Designing a nanobody against a Caulobacter DUF1801 protein

The starting design is a nanobody that meets its target, a DUF1801 domain-containing protein from Caulobacter, with both its CDR loops and its framework. All outcomes here are predictions drawn from computed models of the complex, and neither structures nor binding have been measured.

Target sequence: MVQSRAANVDDFMQEVAPERRPALDQLRTLCLRAFGPESECMAFGMPAYGPPKLPWIAFNSQKQHIAFYVGQTAMEAFSARLADIDHGKGCVRWRRPDKMDFDLIADMLEHVRLRTKQDPA

Starting nanobody: QVQLQESGGGLVQAGGSLRLSCAASERLDSIDEMGWFRQAPGREREFLAQISGRDGSTYYAESVKDRTTISRDNAKNTVYLEMNNLNADDTGIYFCAAIRVNDDEDNPLLFYWGQGTQVTVSS

Co-folded model of the target and the binder:
Amino acid sequence: MVQSRAANVDDFMQEVAPERRPALDQLRTLCLRAFGPESECMAFGMPAYGPPKLPWIAFNSQKQHIAFYVGQTAMEAFSARLADIDHGKGCVRWRRPDKMDFDLIADMLEHVRLRTKQDPA
Amino acid sequence: QVQLQESGGGLVQAGGSLRLSCAASERLDSIDEMGWFRQAPGREREFLAQISGRDGSTYYAESVKDRTTISRDNAKNTVYLEMNNLNADDTGIYFCAAIRVNDDEDNPLLFYWGQGTQVTVSS
Repeated sequence: MVQSRAANVDDFMQEVAPERRPALDQLRTLCLRAFGPESECMAFGMPAYGPPKLPWIAFNSQKQHIAFYVGQTAMEAFSARLADIDHGKGCVRWRRPDKMDFDLIADMLEHVRLRTKQDPA
Repeated sequence: QVQLQESGGGLVQAGGSLRLSCAASERLDSIDEMGWFRQAPGREREFLAQISGRDGSTYYAESVKDRTTISRDNAKNTVYLEMNNLNADDTGIYFCAAIRVNDDEDNPLLFYWGQGTQVTVSS
């Protein structure tokens, strides 16, 4: 797992490959929309959103792909839409930025946002 | 997969204290961070405190740090939350949470939640 030494997400964005930066900027915009600017921090060497060090979501530019970390409950809730997308139990992966499904990402973020108001399990 | 079980909730009188327990199904040193949240009816879930599974370092929400202690017992795989000088605003469901970071697996960042334990503060 790639871990950045950047102190904030602005500095992180300057480190990522130029070809990935527009997609990562869009991902960041969606995260900020869902959780607000006060939720944004660097955690575990990556951009993260939620309480410090216990964020609900994160993303990163890995060596071979862009990764979106959203937790197992959201991954299970969206399992049908994830069937043809590379994913693990807690992450969604895109090797090609132009293949990123931002409608899916926005829906997953909204799901997590609503769960933090009720029961995020 | 980490399972978390909270206990120690119930009715507490104003000015009193709570001591909650969160038992983990795995060793605490295999869990990167554990923490406590609470949720009052109709409000968003609020972060309270966290403790590193690796070195035991702690971090507290500013609003509660003067009356709150998080601790751990590695032999029992259990994390504790103590909070003093309770008032009606402390009523809610208290949740334990954990995060595991795994650099070499399909699930490098996993979030786990307990089911919660109710704390009710009466006057």

Residues are numbered sequentially along each chain, without an antibody numbering scheme. The binder's CDR3 lies across the target's Phe44, Leu54, Pro55, Trp56 and Tyr69 and reaches the stretch from Lys89 to Arg93. CDR1, CDR2 and nearby framework residues meet the target's loop from Pro51 to Leu54, while other framework residues lie against its C-terminal end.

The first step puts leucine in place of the binder's Ile99, a CDR3 residue resting on the target's Phe44, Leu54 and Pro55. The result ranks better and becomes the working design. Leucine touches the same residues, so the contacts do not explain the gain; branching farther from the backbone may simply fit this hydrophobic patch more comfortably.

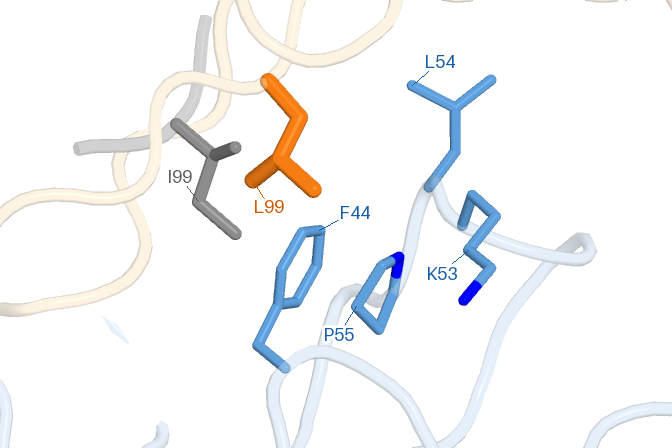
Leucine in place of Ile99 beside the target's Phe44, Leu54 and Pro55, with the old side chain gray, the new one orange and target residues blue. Only one of the repeated predictions is pictured each time, with dashes for its possible hydrogen bonds; the text follows the consensus of the predictions, so the two can differ.

Next, CDR3 takes isoleucine in place of both Val101, which touches the target's Phe44, and Asn107, which lies against its Lys89 and Gly90. This pair ranks worse and is dropped. Ile101 still meets Phe44 and Ile107 reaches Gln72 and Lys89, but the binder's Leu99 loses Phe44 and its Phe111 loses Leu54. Either mutation might be disturbing the loop's hydrophobic packing.

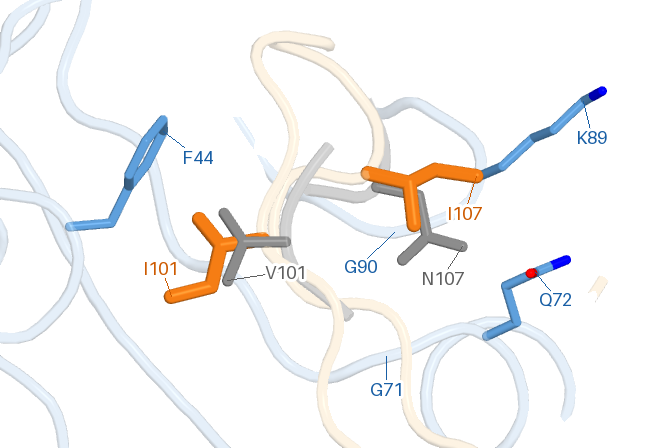
Isoleucines in place of Val101 and Asn107, with the target's Phe44, Gln72, Lys89 and Gly90.

The third step combines aspartate in place of the binder's Tyr59, glycine in place of Leu99 and glutamine in place of Asn107. On the target, the old residues touch Pro52, the Phe44 patch and the Lys89 loop, respectively. The design ranks far worse, with no reliable placement of the binder. Stripping away the leucine side chain is a plausible cause, though the other mutations may contribute.

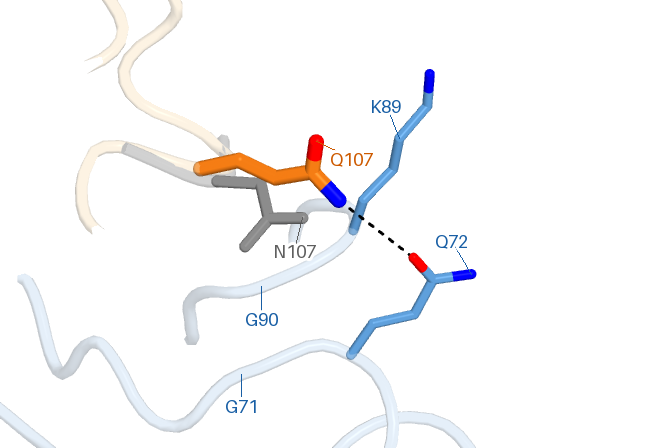
Glutamine in place of Asn107, near the target's Gln72, Lys89 and Gly90.

Now leucine goes in place of Asp32, a CDR1 residue grazing the target's Phe44, and glutamine in place of Asp106 in CDR3. Asp106 forms a salt bridge with the target's Arg93 and backbone hydrogen bonds with Gly90 and Cys91. The combination ranks far worse, and its position on the target is uncertain. Neutral glutamine cannot keep the salt bridge, which may matter, but it is not tested alone.

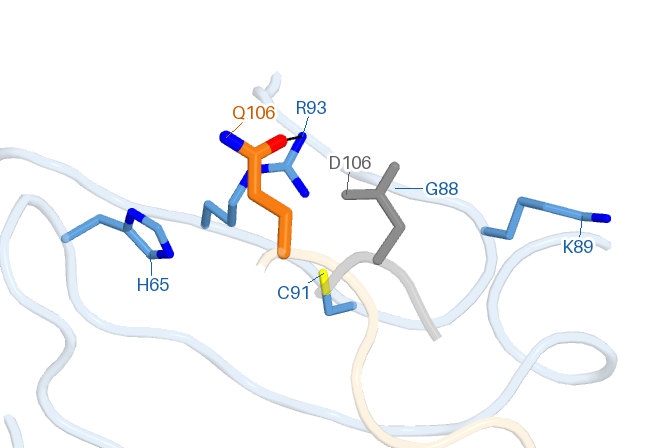
Glutamine in place of Asp106, with the target's Gly88, Lys89, Cys91 and Arg93.

Proline in place of the binder's Gly35 alters a CDR1 position that only brushes the target's Leu54. It ranks worse. The proline makes no lasting contact, and the binder's framework residues Phe37 and Phe47 come away from the target's Pro51. A side chain here may crowd its neighbors or reshape their strand.

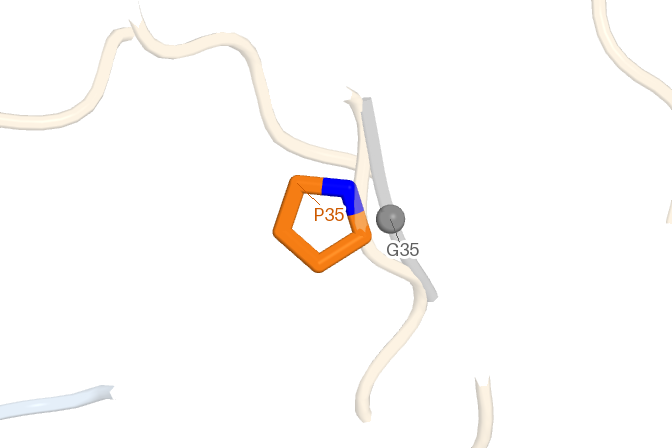
Proline in place of Gly35, with the old binder laid onto the new pose and no target residue near enough to draw.

The sixth step puts valine in place of the binder's Leu99, on the Phe44 patch, and isoleucine in place of its Phe111, which rests on the target's Leu54 and Trp56. Together they rank far worse and give no dependable model of the complex. Both side chains shrink and now branch next to the backbone, so either could loosen the packing.

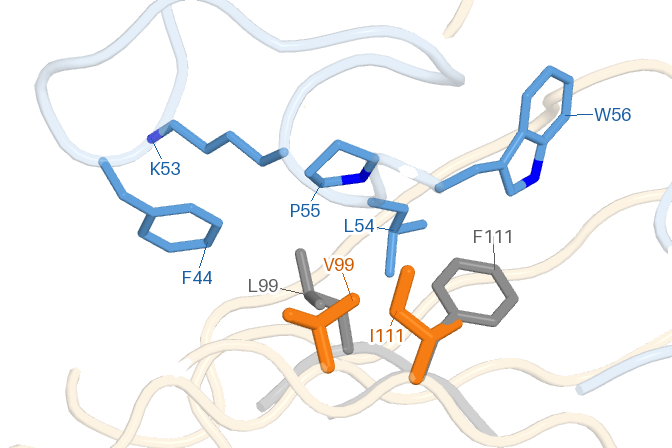
Valine in place of Leu99 and isoleucine in place of Phe111, with the target's Phe44, Leu54, Pro55 and Trp56.

Serine in place of the binder's Asn107 shortens the side chain lying against the target's Lys89 and Gly90. This mutation alone ranks far worse, leaving the binding mode unresolved. Since serine is also polar, polarity seems insufficient; asparagine's particular shape and hydrogen bonding may support this turn of CDR3.

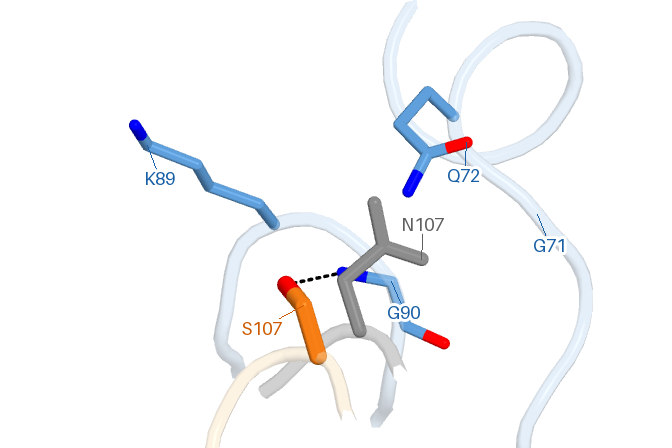
Serine in place of Asn107, near the target's Gln72, Lys89 and Gly90.

Isoleucine in place of the binder's Phe111 is then tried by itself, again at the contact with the target's Leu54 and Trp56. The design ranks far worse, with no trustworthy pose. This mutation is therefore enough to account for the sixth step, which says little about valine. A flat ring probably suits the surface at Trp56 better than a branched chain.

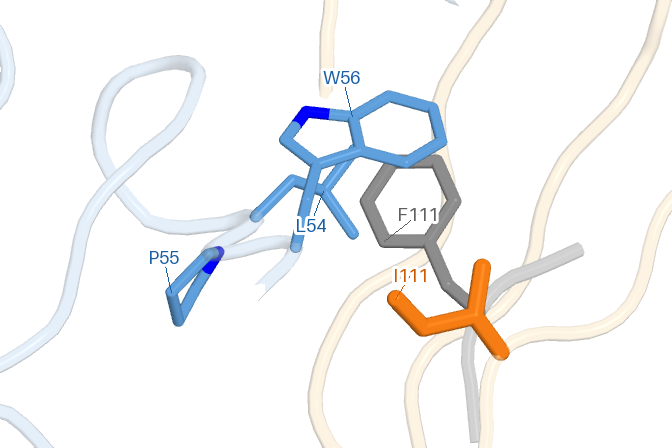
Isoleucine in place of Phe111, beside the target's Leu54, Pro55 and Trp56.

The ninth step pairs serine in place of the binder's Gly35, near the target's Leu54, with phenylalanine in place of Tyr59, the CDR2 residue on the target's Pro52. It ranks worse. Ser35 finds no steady partner, and Phe59 touches Lys53 instead of Pro52. The binder's Phe37 and Phe47 again lose Pro51, an echo of the proline result that hints at a preference for glycine at position 35.

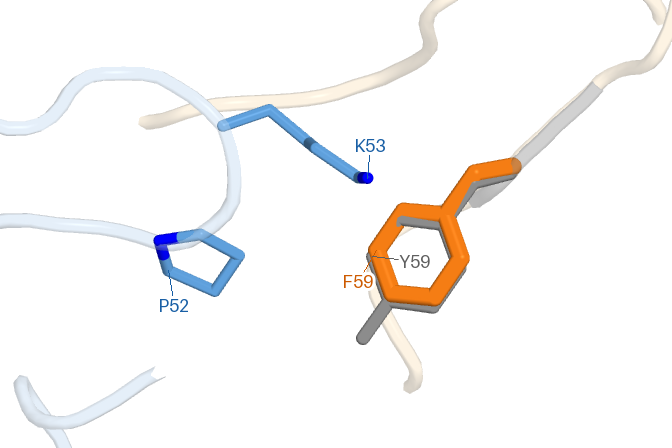
Phenylalanine in place of Tyr59 near the target's Pro52 and Lys53, with the old binder laid onto the new pose.

Tyrosine in place of the binder's Leu99, on the Phe44 patch, comes with methionine in place of its Pro108, which touches the target's Met1 and Tyr69. The outcome ranks far worse, and the binder has no convincing placement. Tyrosine may be too bulky for the leucine's site, but the two effects cannot be separated.

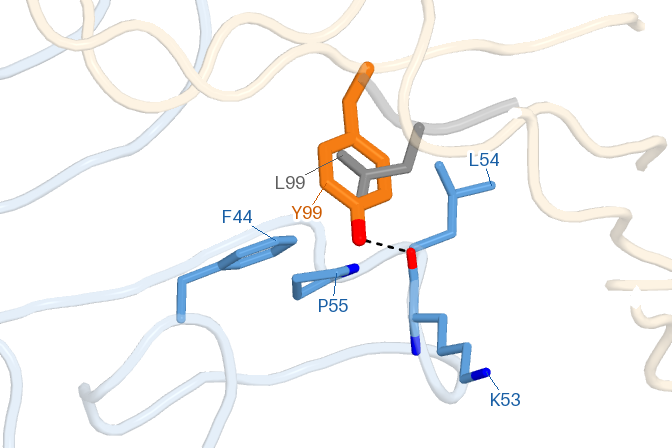
Tyrosine in place of Leu99, with the target's Phe44, Leu54 and Pro55.

Tyrosine next goes in place of Leu109, a CDR3 residue in light contact with the target's Phe44, Met46, Ala58 and Tyr69. That ranks worse, so the working design still carries only the Leu99 mutation. The binder shifts, and the tyrosine merely skims Met46, suggesting that its large ring fits poorly among these side chains.

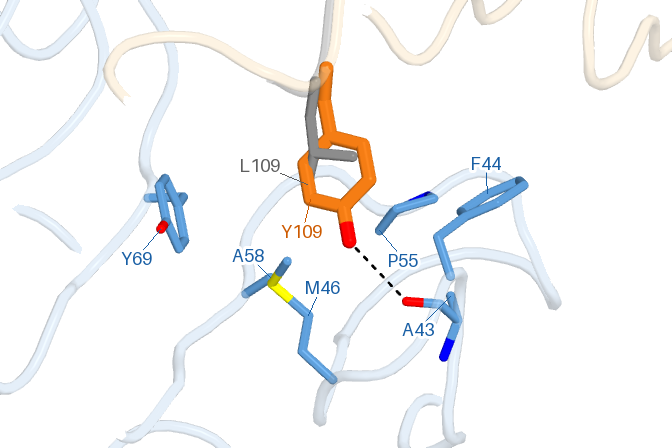
Tyrosine in place of Leu109, with the target's Phe44, Met46, Ala58 and Tyr69.

The twelfth step puts threonine in place of Glu33 in CDR1, and phenylalanine in place of Pro108 and histidine in place of Phe111 in CDR3. On the target, Glu33 touches Lys53 and Leu54, Pro108 touches Met1 and Tyr69, and Phe111 touches Leu54 and Trp56. The trio ranks better and enters the working design. Thr33 keeps the old contacts and adds a hydrogen bond to the backbone of Lys53, while Phe108 extends its packing to Phe44 and Met46. His111 keeps a flat ring on Trp56, as isoleucine could not, and hydrogen bonds to the backbone of Pro55. The binder's Glu105 also gains hydrogen bonds to the target's His65 and Tyr69. Any of these could help, and the credit belongs to the set.

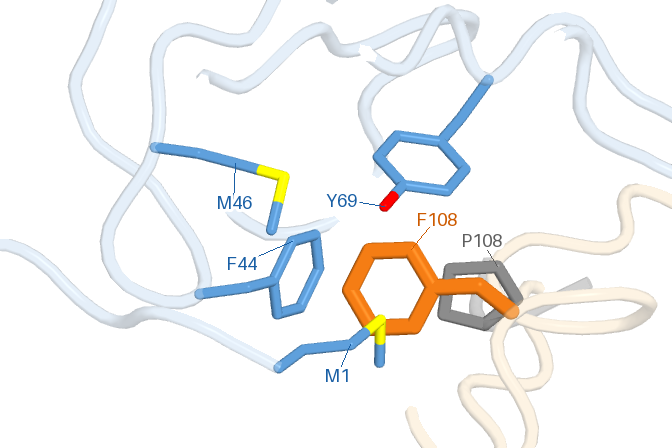
Phenylalanine in place of Pro108, among the target's Met1, Phe44, Met46 and Tyr69.

Glutamine in place of Leu110 changes a CDR3 residue that leans on the target's Gln72. The design ranks far better, and the mutation is kept. Yet Gln110 has no stable target contact, and the binder's Leu109 loses Phe44, so the contacts offer no explanation. Perhaps a polar side chain is more comfortable at this apparently exposed position.

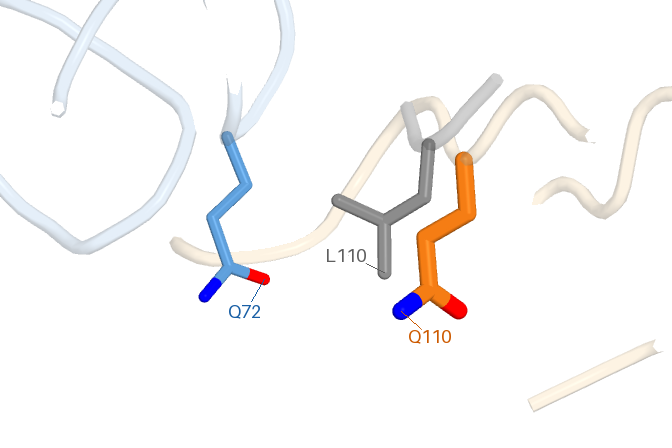
Glutamine in place of Leu110, near the target's Gln72.

Valine in place of Met34, a CDR1 residue with no regular target contact, is paired with glycine in place of the binder's Tyr59, which sits on the target's Pro52. This ranks better, and both join the working design. Neither new residue steadily touches the target, but the binder's Phe47 now reaches Pro52, and its Gln50 trades a hydrogen bond to that proline's backbone for contact with Lys53. Removing the ring may let the target loop settle against the framework, though valine could equally be responsible.

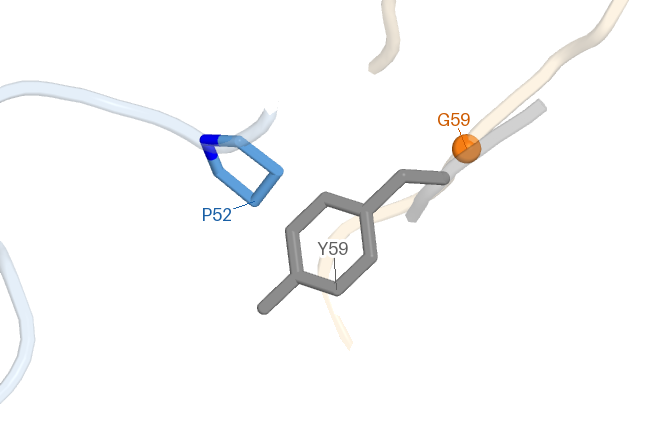
Glycine in place of Tyr59, beside the target's Pro52.

The fifteenth step puts leucine in place of the binder's Gln50, valine in place of Leu99 and phenylalanine in place of Leu109. On the target, these positions touch Lys53, Leu54 with Pro55, and Phe44 with Ile57, respectively. The variant ranks far worse. Phe109 spreads onto Pro55, Trp56 and Tyr69, but Leu50 and Val99 touch only Leu54. Salt bridges from the binder's Glu44 to the target's Arg113 and from its Glu105 to Arg93 disappear. Broader packing at one position apparently does not make up for disruption elsewhere.

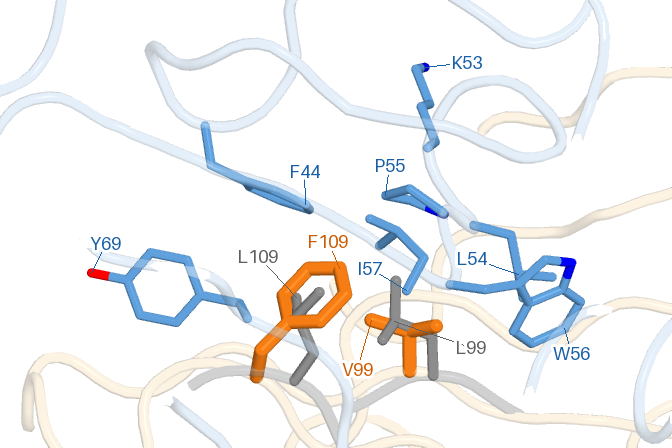
Phenylalanine in place of Leu109 and valine in place of Leu99, with the target's Phe44, Leu54, Pro55, Trp56, Ile57 and Tyr69.

Threonine in place of the binder's Asn107, now just brushing the target's Gln72 and Lys89, accompanies alanine in place of Leu109, which rests on the target's Phe44 and Ile57. These rank far worse and are discarded. Thr107 lies against Lys89, but Ala109 has no persistent contact. The binder's Glu44 switches its salt bridge from the target's Arg113 to Lys117, and its Gln39 loses a hydrogen bond to Gln118. Alanine may leave a gap, while threonine may share serine's difficulty in supporting the turn.

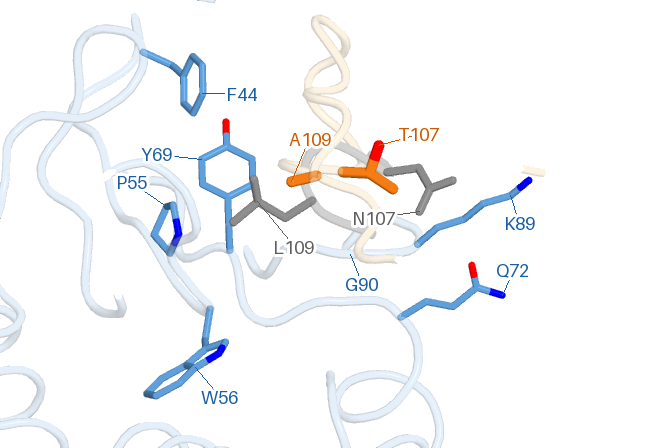
Alanine in place of Leu109 and threonine in place of Asn107, with the target's Phe44, Gln72, Lys89 and Gly90.

The best design overall is the working design from the fourteenth step, carrying Thr33, Val34, Gly59, Leu99, Phe108, Gln110 and His111. It ranks far better than the start, and its interface is predicted with confidence.

Final nanobody: QVQLQESGGGLVQAGGSLRLSCAASERLDSIDTVGWFRQAPGREREFLAQISGRDGSTGYAESVKDRTTISRDNAKNTVYLEMNNLNADDTGIYFCAALRVNDDEDNFLQHYWGQGTQVTVSS

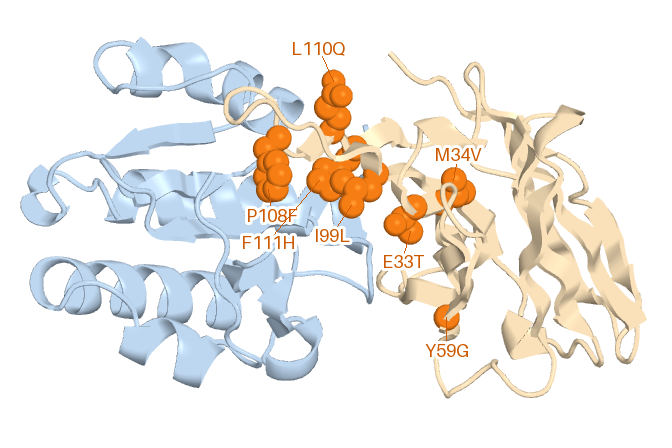
The final complex, with the target pale blue, the binder pale orange and side chains that differ from the start as orange spheres.

For this target, the predictions favor covering the hydrophobic surface around Phe44, Leu54, Trp56 and Tyr69 with leucines at binder positions 99 and 109 and a flat ring at 111. Phe108, His111 and Thr33 are favored as a group, combining wider packing with hydrogen bonds to the target's backbone. The best model also keeps the binder's acidic Glu105 and Asp106 against the target's Arg93, and its framework Glu44 against Arg113, while its Phe37 and Phe47 cradle the target's Pro51.

Beside those contacts, the predictions favor asparagine at binder position 107, polar glutamine at 110, glycine at 35, and Gly59 together with Val34. The clearest mutations to avoid, each tested alone, are isoleucine at 111, serine at 107, tyrosine at 109 and proline at 35. Shrinking either key leucine or neutralizing Asp106 also looks unfavorable, although that evidence comes only from combinations.